User: The target is serine/threonine-protein kinase B from Cyanophyceae: MSQCLNPDCLHSNPKTTNFCQKCGSKLLLKERYRGLKILGQGGFGRTFQAVDEDKPSQPYCVIKQFFPQAQGTNNQEKAEELFKREAIQLEQLGKHPQIPELFAYFSQDHRQYSTSK

The starting design is a 73-residue minibinder: SKSERRLNAYTYFIDEVSKAYLLAENLGNKEAMDRLAKLFNEGRKYVSKDFDKFLEIRKEVKKILKELEKAAQ

In silico complex, binder last:
């Protein structure tokens, strides 16, 4: 199944479509990463199990979506900066065998995302 | 607030791990580097799931950071 990433939807779709049947949102991030299911949710956002459809083996990867539950402009700015700093930390530690390799950090549909091994 | 407390604590944790890892690397302390990598992974996992567990992990990072700072002087 293909997991819609839109926070207001989260509909589960057939793998044969690239747009959510409920809300019309793109199901692929960076035209390559397809979410499969929600792995977790916290105060800073959601984590999804995904596959990289640009590779023949379609290896599993992780999508992290910045989706703050915090209120107030100061808390939201701090949370966004923290999301970015965590990604930078993964990049700095990425050569260590126990640290998931960061693949990308980007914005799509006005939301910040990271992808990692 | 609860949300703000969690945000602040995680911010400190990220900085503490970063500083400690750099010190461990500069000292050639591979054992500390391995330990910090494990604590980073666990801290990321528990900050949203179990905040008390996260605080224990952060405490261990701070202990390692102190030891590395002494070793670097």
């Amino acid at each position: 199944m293909s997991q819609c990433l839109n926070p207001d939807c989260l509909h589960s779709n057939p793998k044969t479509t690239n747009f959510c049947q409920k809300c019309g949102s793109k199901l692929l991030l960076k035209e390559r990463y397809r979410g499969l299911k929600i792995l977790g949710q916290g105060g800073f956002g959601r984590t999804f199990q995904a596959v990289d459809e640009d590779k023949p083996s379609q290896p599993y990867c992780v999508i992290k979506q910045f989706f703050p539950q915090a209120q107030g402009t100061n808390n939201q700015e701090k949370a966004e900066e923290l999301f970015k700093r965590e990604a930078i930390q993964l990049e700095q530690l990425g050569k260590h065998p126990q640290i998931p390799e960061l693949f990308a950090y980007f914005s799509q549909d006005h939301r910040q995302y990271s992808t990692s091994k | 607030s609860k949300s703000e407390r969690r945000l602040n604590a995680y911010t400190y944790f990220i900085d503490e791990v970063s500083k400690a890892y750099l010190l461990a690397e500069n000292l050639g302390n591979k054992e500390a580097m391995d330990r910090l990598a494990k604590l980073f992974n666990e801290g990321r996992k528990y900050v949203s799931k179990d905040f008390d567990k996260f605080l224990e992990i952060r405490k261990e990072v701070k202990k390692i950071l102190k030891e590395l700072e002494k070793a670097a002087q």

How does it sit?

Reply: Two binder helices face the target. On helix 1, Leu7 and Tyr10 lie against target Phe44, Ile14 meets Leu82, Asp15 pairs with Arg85, and Tyr21 rests on Leu93. On helix 2, Phe40 nestles among target Gln89, Leu90, Leu93 and Ile99, while Asp34, Asn41 and Arg44 make polar contacts. All structures and binding outcomes here are computed, not measured.

User: The first trial changes Ile14, which rests on target Leu82, to Val. Is this predicted to bind better than the parent, meaning the best design so far?

Reply: No, it is predicted worse, and its placement is uncertain. Valine is a carbon smaller and may not reach the target helix as well.

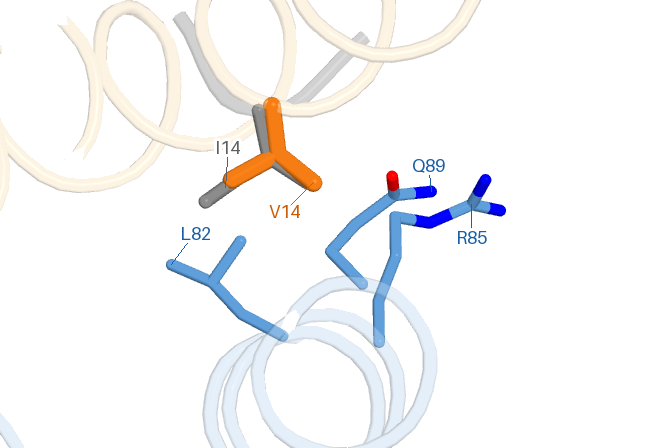
Ile14 to Val near target Leu82, Arg85 and Gln89, with the old side chain gray, the new one orange and target residues blue. These views use one predicted model apiece and draw its polar contacts as dashes; the discussion ignores those that don't recur across predictions.

User: Glu4, early in helix 1, grazes target Asn75. Is Glu4 to Ile bad news for binding?

Reply: Yes, predicted binding suffers. No reliable arrangement emerges, but a greasy side chain may be unwelcome at this polar edge.

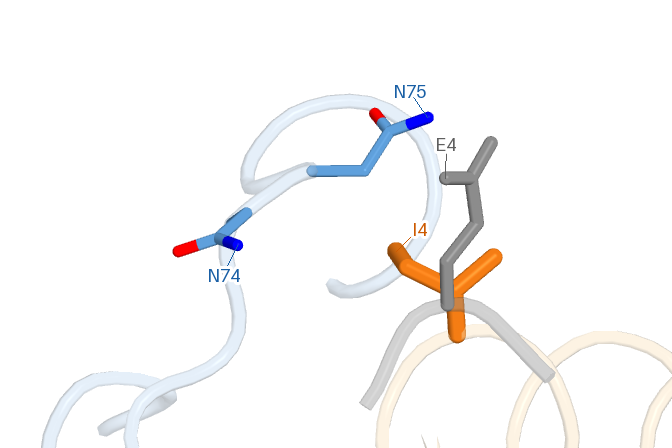
Glu4 to Ile beside target Asn74 and Asn75.

User: Consider Ile14 to Leu, again at the contact with target Leu82. Does it raise, lower or preserve binding?

Reply: It raises predicted binding greatly, and this becomes the parent. Leu14 lies against target Glu86 and Gln89, with a backbone hydrogen bond to Gln89. Leucine branches farther from the backbone than isoleucine or valine, which probably suits both its own helix and the surface opposite.

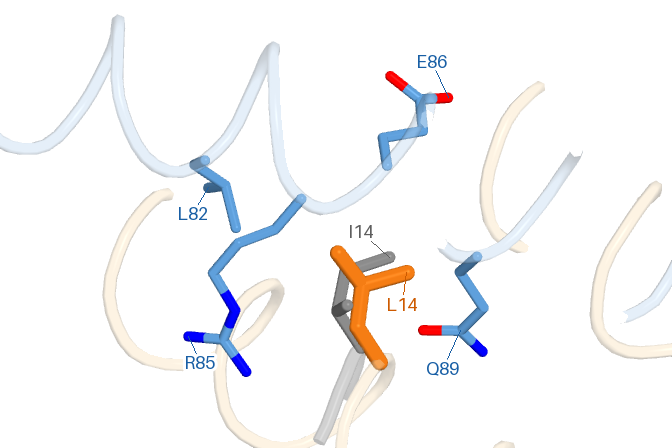
Ile14 to Leu among target Leu82, Arg85, Glu86 and Gln89.

User: Arg44 on helix 2 forms a salt bridge with target Glu86, close to target Lys64. Is Arg44 to Lys predicted to be better?

Reply: No, far worse, with no dependable bound structure. Lysine keeps the charge, so arginine's reach and broad hydrogen-bonding tip may be what matters.

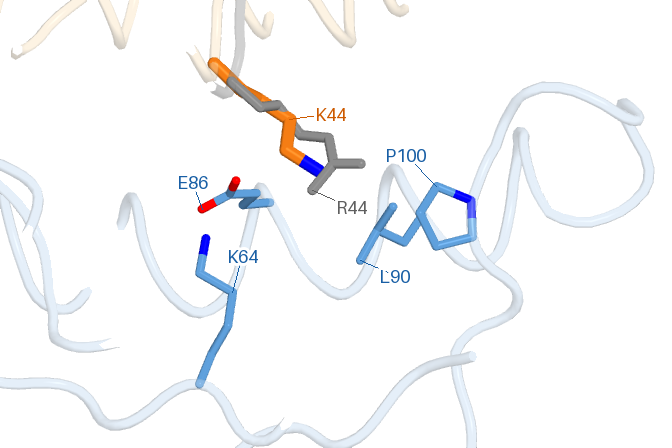
Arg44 to Lys with target Lys64, Glu86, Leu90 and Pro100.

User: Arg6 has no lasting target contact, and Asp34 hydrogen-bonds to target His96. Does Arg6 to Trp with Asp34 to Gln hurt?

Reply: No, the prediction is about level, so the parent stays. Trp6 meets target Gly43 and Phe44, Gln34 rests on His96, and binder Ser3 gains a hydrogen bond to Asn75. Binder Leu7 loses its Phe44 contact, however, so gains and losses may cancel.

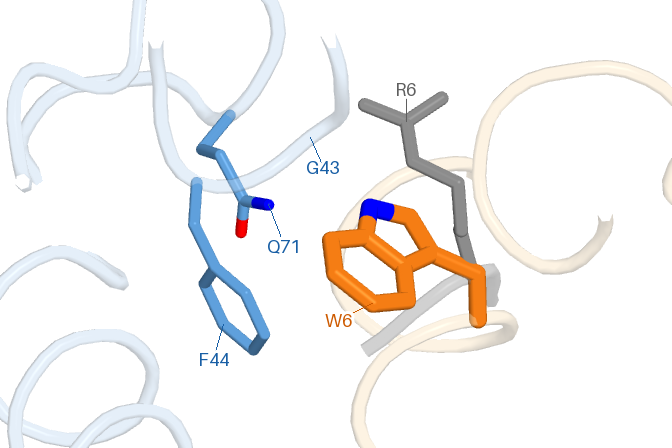
Arg6 to Trp near target Gly43, Phe44 and Gln71.

User: Asp15 makes a salt bridge with target Arg85. Which way does Asp15 to Gln move binding?

Reply: It lowers predicted binding. Gln15 only brushes Arg85, probably because a neutral amide lacks the charge attraction that holds the pair together.

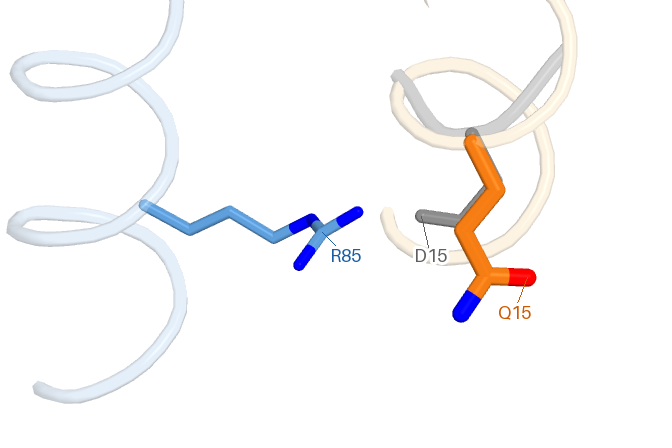
Asp15 to Gln opposite target Arg85.

User: Is Glu4 to Phe, at that light contact with target Asn75, predicted to be the better binder?

Reply: No, much worse, and the complex is too uncertain to read contacts from. As with isoleucine, a hydrophobic group seems poorly suited here.

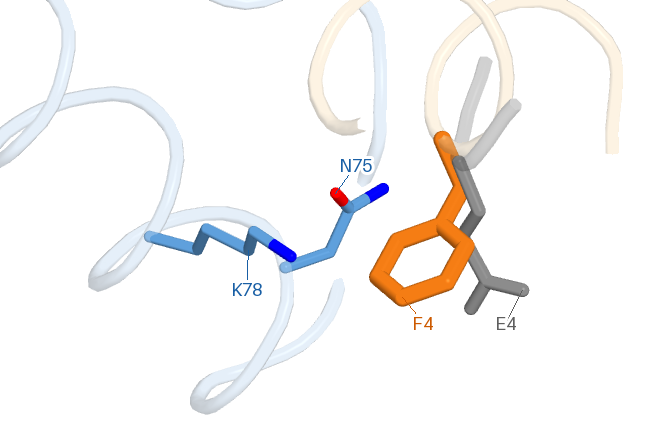
Glu4 to Phe, overlaid on the parent's pose, near target Asn75 and Lys78.

User: Ser3 skims target Ala70 and Asn75, while Asn8 hydrogen-bonds to target Lys78. Is Ser3 to Leu with Asn8 to Trp bad news?

Reply: Yes, modelled binding suffers badly, with no clear placement. Two larger hydrophobic groups may disrupt this polar end of the interface, though neither can be blamed individually.

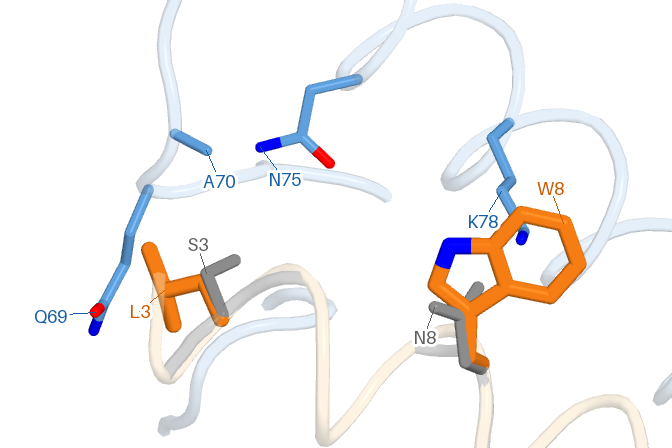
Ser3 to Leu and Asn8 to Trp, overlaid on the parent's pose, with target Gln69, Ala70, Asn75 and Lys78.

User: Consider Asp34 to Gly, at helix 2's hydrogen bond to target His96. Does binding rise, fall or hold?

Reply: It is predicted to fall. Gly34 scarcely reaches target His96 and Gln98. Removing the side chain costs the hydrogen bond, and glycine may also loosen the helix.

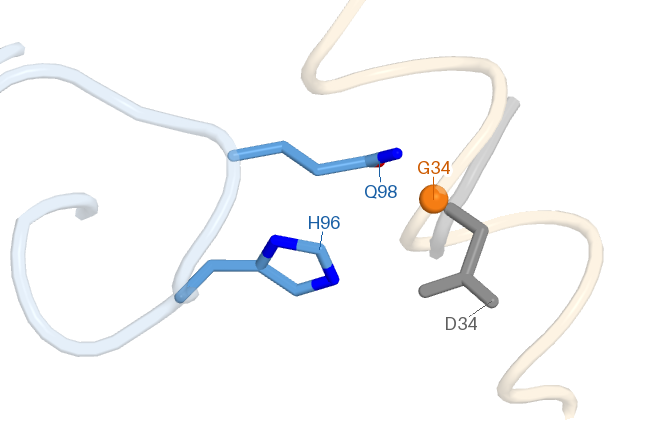
Asp34 to Gly beside target His96 and Gln98.

User: Leu14 sits against target Glu86 and Gln89, and Ser18 just reaches Gln89. Is Leu14 to Arg with Ser18 to Asp predicted better?

Reply: No, far worse. There is no trustworthy structure to explain it, but Arg14 would put a charge in leucine's snug site, near the like-charged target Arg85. Asp18 could also contribute.

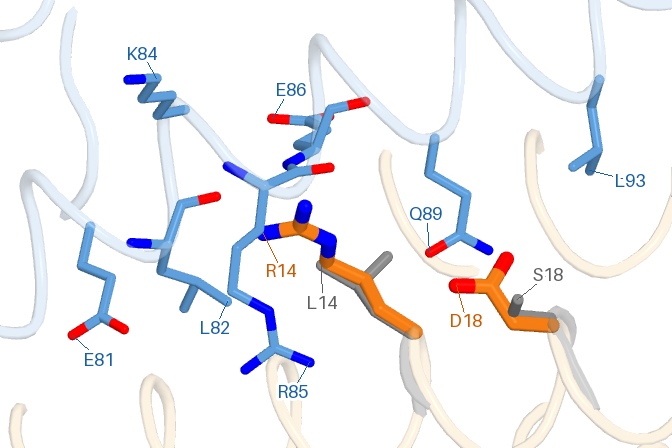
Leu14 to Arg and Ser18 to Asp, overlaid on the parent's pose, with target residues including Leu82, Arg85, Glu86 and Gln89.

User: Tyr10 touches target Phe44 and Leu82 and hydrogen-bonds to Glu86, which Leu14 also contacts. Does Tyr10 to Glu with Leu14 to Phe harm binding?

Reply: Yes, predicted binding drops sharply. Glu10 keeps only Leu82, and binder Arg44 packs less closely with Glu86. Phe14 spreads across target Leu82, Arg85, Glu86 and Gln89, and binder Thr11 and Ser18 gain contacts. Those additions may be outweighed by losing the tyrosine and placing an acid near Glu86, although the two changes are not separated.

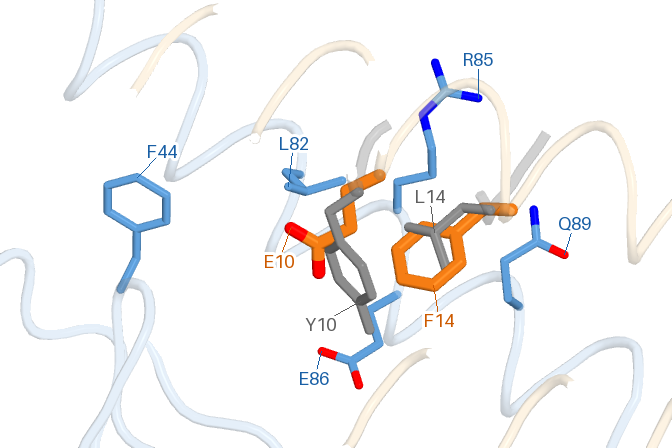
Tyr10 to Glu and Leu14 to Phe with target Phe44, Leu82, Arg85, Glu86 and Gln89.

User: In the parent, Tyr21 lies on target Leu93 and His96. What does Tyr21 to Leu do to binding?

Reply: It lowers it in the prediction. Leu21 keeps Leu93 but misses His96. Binder Leu14 also loses its packing against Gln89, and Asn41 its hydrogen bond to the target's Gln98 backbone. An aromatic ring probably spans this patch better.

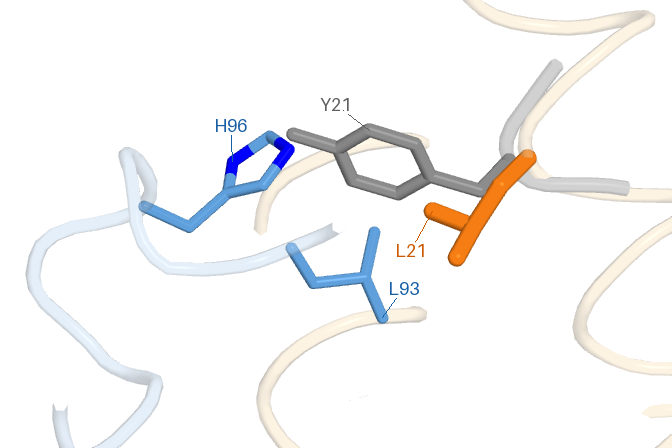
Tyr21 to Leu against target Leu93 and His96.

User: Is Asn8 to Leu, replacing the hydrogen-bond partner of target Lys78, predicted to improve things?

Reply: No, it is predicted far worse. Leu8 makes no sustained target contact. The position seems to prefer a small polar group facing the lysine.

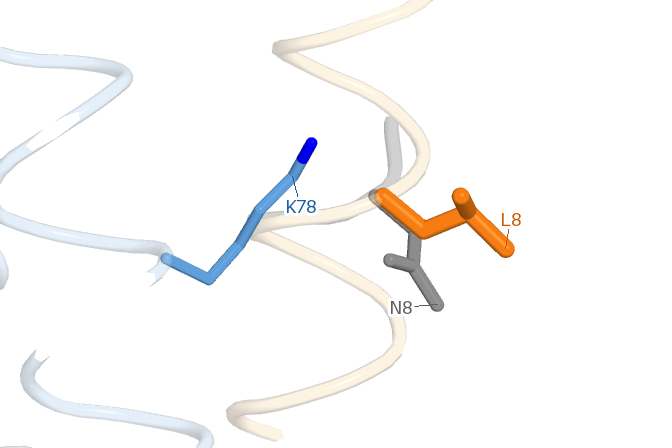
Asn8 to Leu near target Lys78.

User: Ser3 has only glancing contact with target Ala70 and Asn75. Is Ser3 to Glu bad news?

Reply: No, good news: predicted binding rises, and Glu3 joins Leu14 in the parent. Glu3 settles against Asn75, plausibly thanks to its longer reach. Binder Asn8 loses its hydrogen bond to Lys78, so that bond alone is unlikely to explain the Leu8 result.

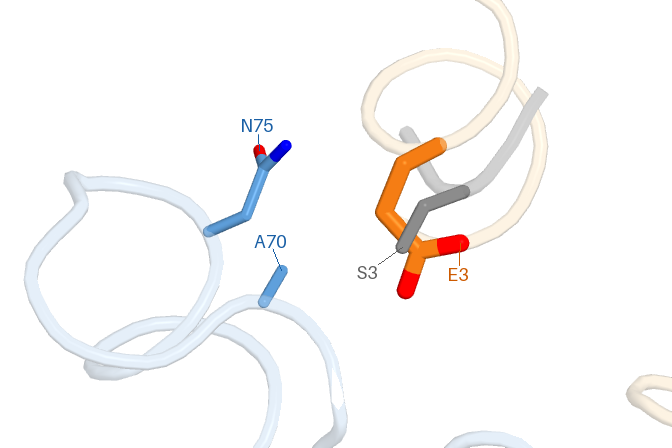
Ser3 to Glu beside target Ala70 and Asn75.

User: Consider Tyr21 to Phe with Leu22 to Lys. Tyr21 contacts target Leu93 and His96, while Leu22 has no regular partner. Is binding raised, lowered or preserved?

Reply: Raised, by prediction, and both changes enter the parent. Phe21 keeps the same partners and Lys22 stays free of the target, so contacts don't explain the gain. Shedding the hydroxyl or making the surface more polar could each help.

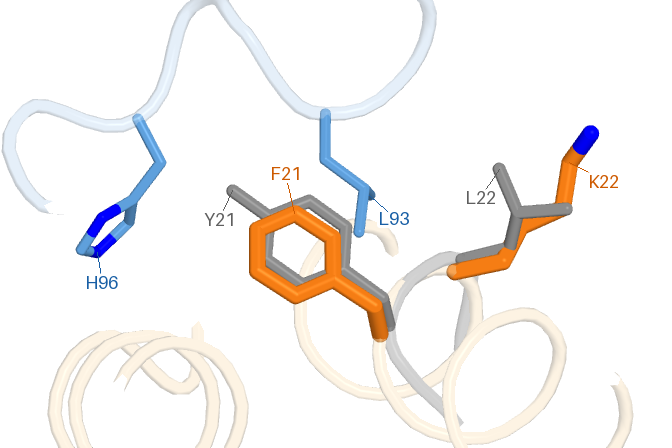
Tyr21 to Phe and Leu22 to Lys near target Leu93 and His96.

User: Arg44 pairs with target Glu86, while Ser48 touches target Gly42 and hydrogen-bonds to the Gly43 backbone. Is Arg44 to Lys with Ser48 to Glu predicted better?

Reply: No, far worse. Glu48 keeps serine's contacts and adds a hydrogen bond to the target's Phe44 backbone, but Lys44 touches Glu86 without a salt bridge. Lysine is the likelier cause, given its large cost alone.

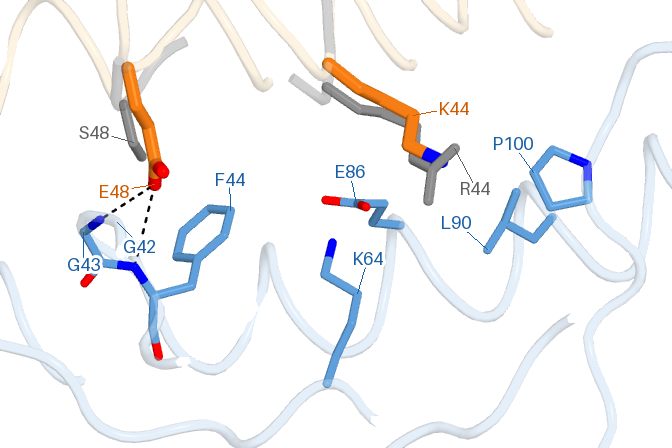
Arg44 to Lys and Ser48 to Glu with target residues including Gly42, Gly43, Phe44 and Glu86.

User: Glu4 still just grazes target Asn75. Does Glu4 to Asn hurt?

Reply: No, predicted binding is comparable, and the parent keeps Glu4. Asn4 lightly brushes target Asn75 and Lys78. Set beside isoleucine and phenylalanine, this suggests that polarity matters more here than charge.

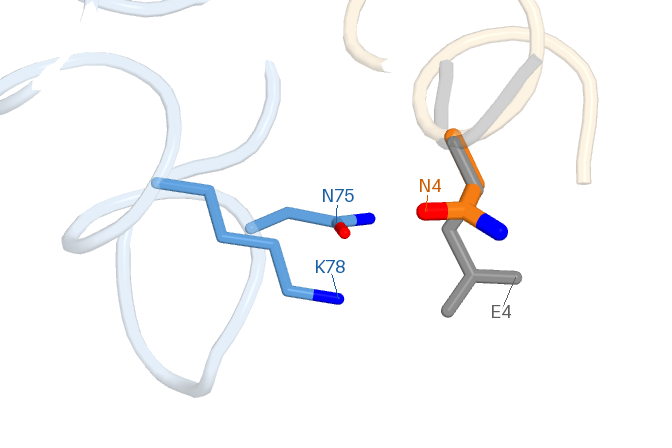
Glu4 to Asn near target Asn75 and Lys78.

User: Asn8 now only skims target Lys78, as Val17 does target Gln89 and Leu93. Where does Asn8 to Tyr with Val17 to Ala take binding?

Reply: Predicted binding goes down. Neither new residue holds a target contact, and binder Phe21 loses His96. Tyrosine may be too bulky, or valine may support the neighbouring ring; this trial cannot say which.

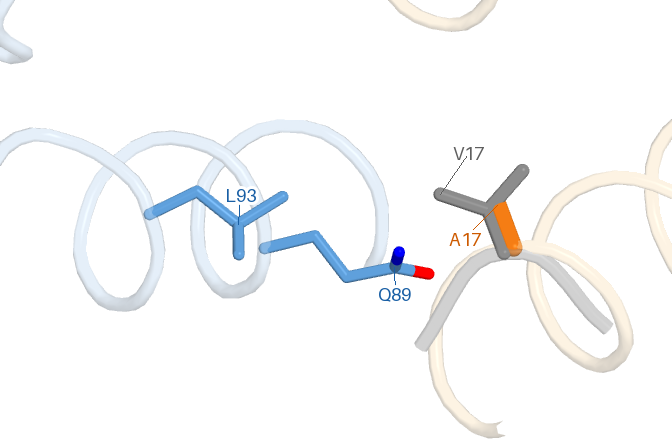
Val17 to Ala opposite target Gln89 and Leu93.

User: Phe40 fits among target Gln89, Leu90, Leu93 and Ile99. Is Phe40 to Ala predicted to be the better binder?

Reply: No, far worse, with no convincing bound arrangement. A methyl group probably leaves this largely hydrophobic patch unfilled.

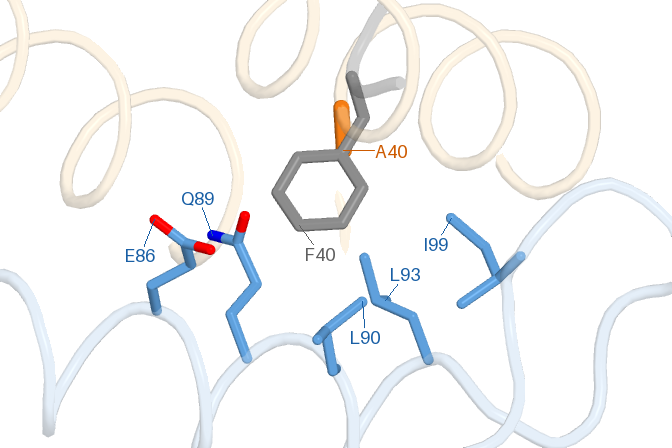
Phe40 to Ala with target Glu86, Gln89, Leu90, Leu93 and Ile99.

User: Which design comes out best overall?

Reply: The one carrying Ser3 to Glu, Ile14 to Leu, Tyr21 to Phe and Leu22 to Lys. It is predicted to bind far better than the start, with a confidently modelled interface.

Its sequence is: SKEERRLNAYTYFLDEVSKAFKLAENLGNKEAMDRLAKLFNEGRKYVSKDFDKFLEIRKEVKKILKELEKAAQ

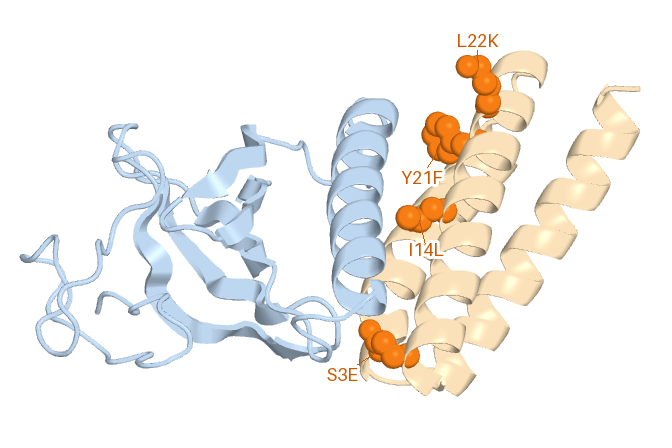
The whole final complex, with the target pale blue, the binder pale orange and side chains that differ from the start as orange spheres.

User: What does this target want from a binder?

Reply: The predictions favor a well-fitted hydrophobic centre: Phe40 against target Leu90, Leu93 and Ile99, leucine at 14 against the target helix around Gln89, and an aromatic ring at 21 across target Leu93 and His96. Binder Leu7 and Tyr10 cover target Phe44 and Leu82, though neither is changed alone.

Around that centre, they favor arginine at 44 for target Glu86, aspartate at 15 for target Arg85, and a polar side chain at 34 that reaches target His96. Near target Asn75 and Lys78, they prefer a polar start to helix 1, with glutamate at 3, glutamate or asparagine at 4, and asparagine at 8.

They disfavor hydrophobic residues at 4 or 8, stripping the side chain from 34 or 40, and neutralizing 15. Even conservative changes, such as valine at 14 or lysine at 44, lower predicted binding.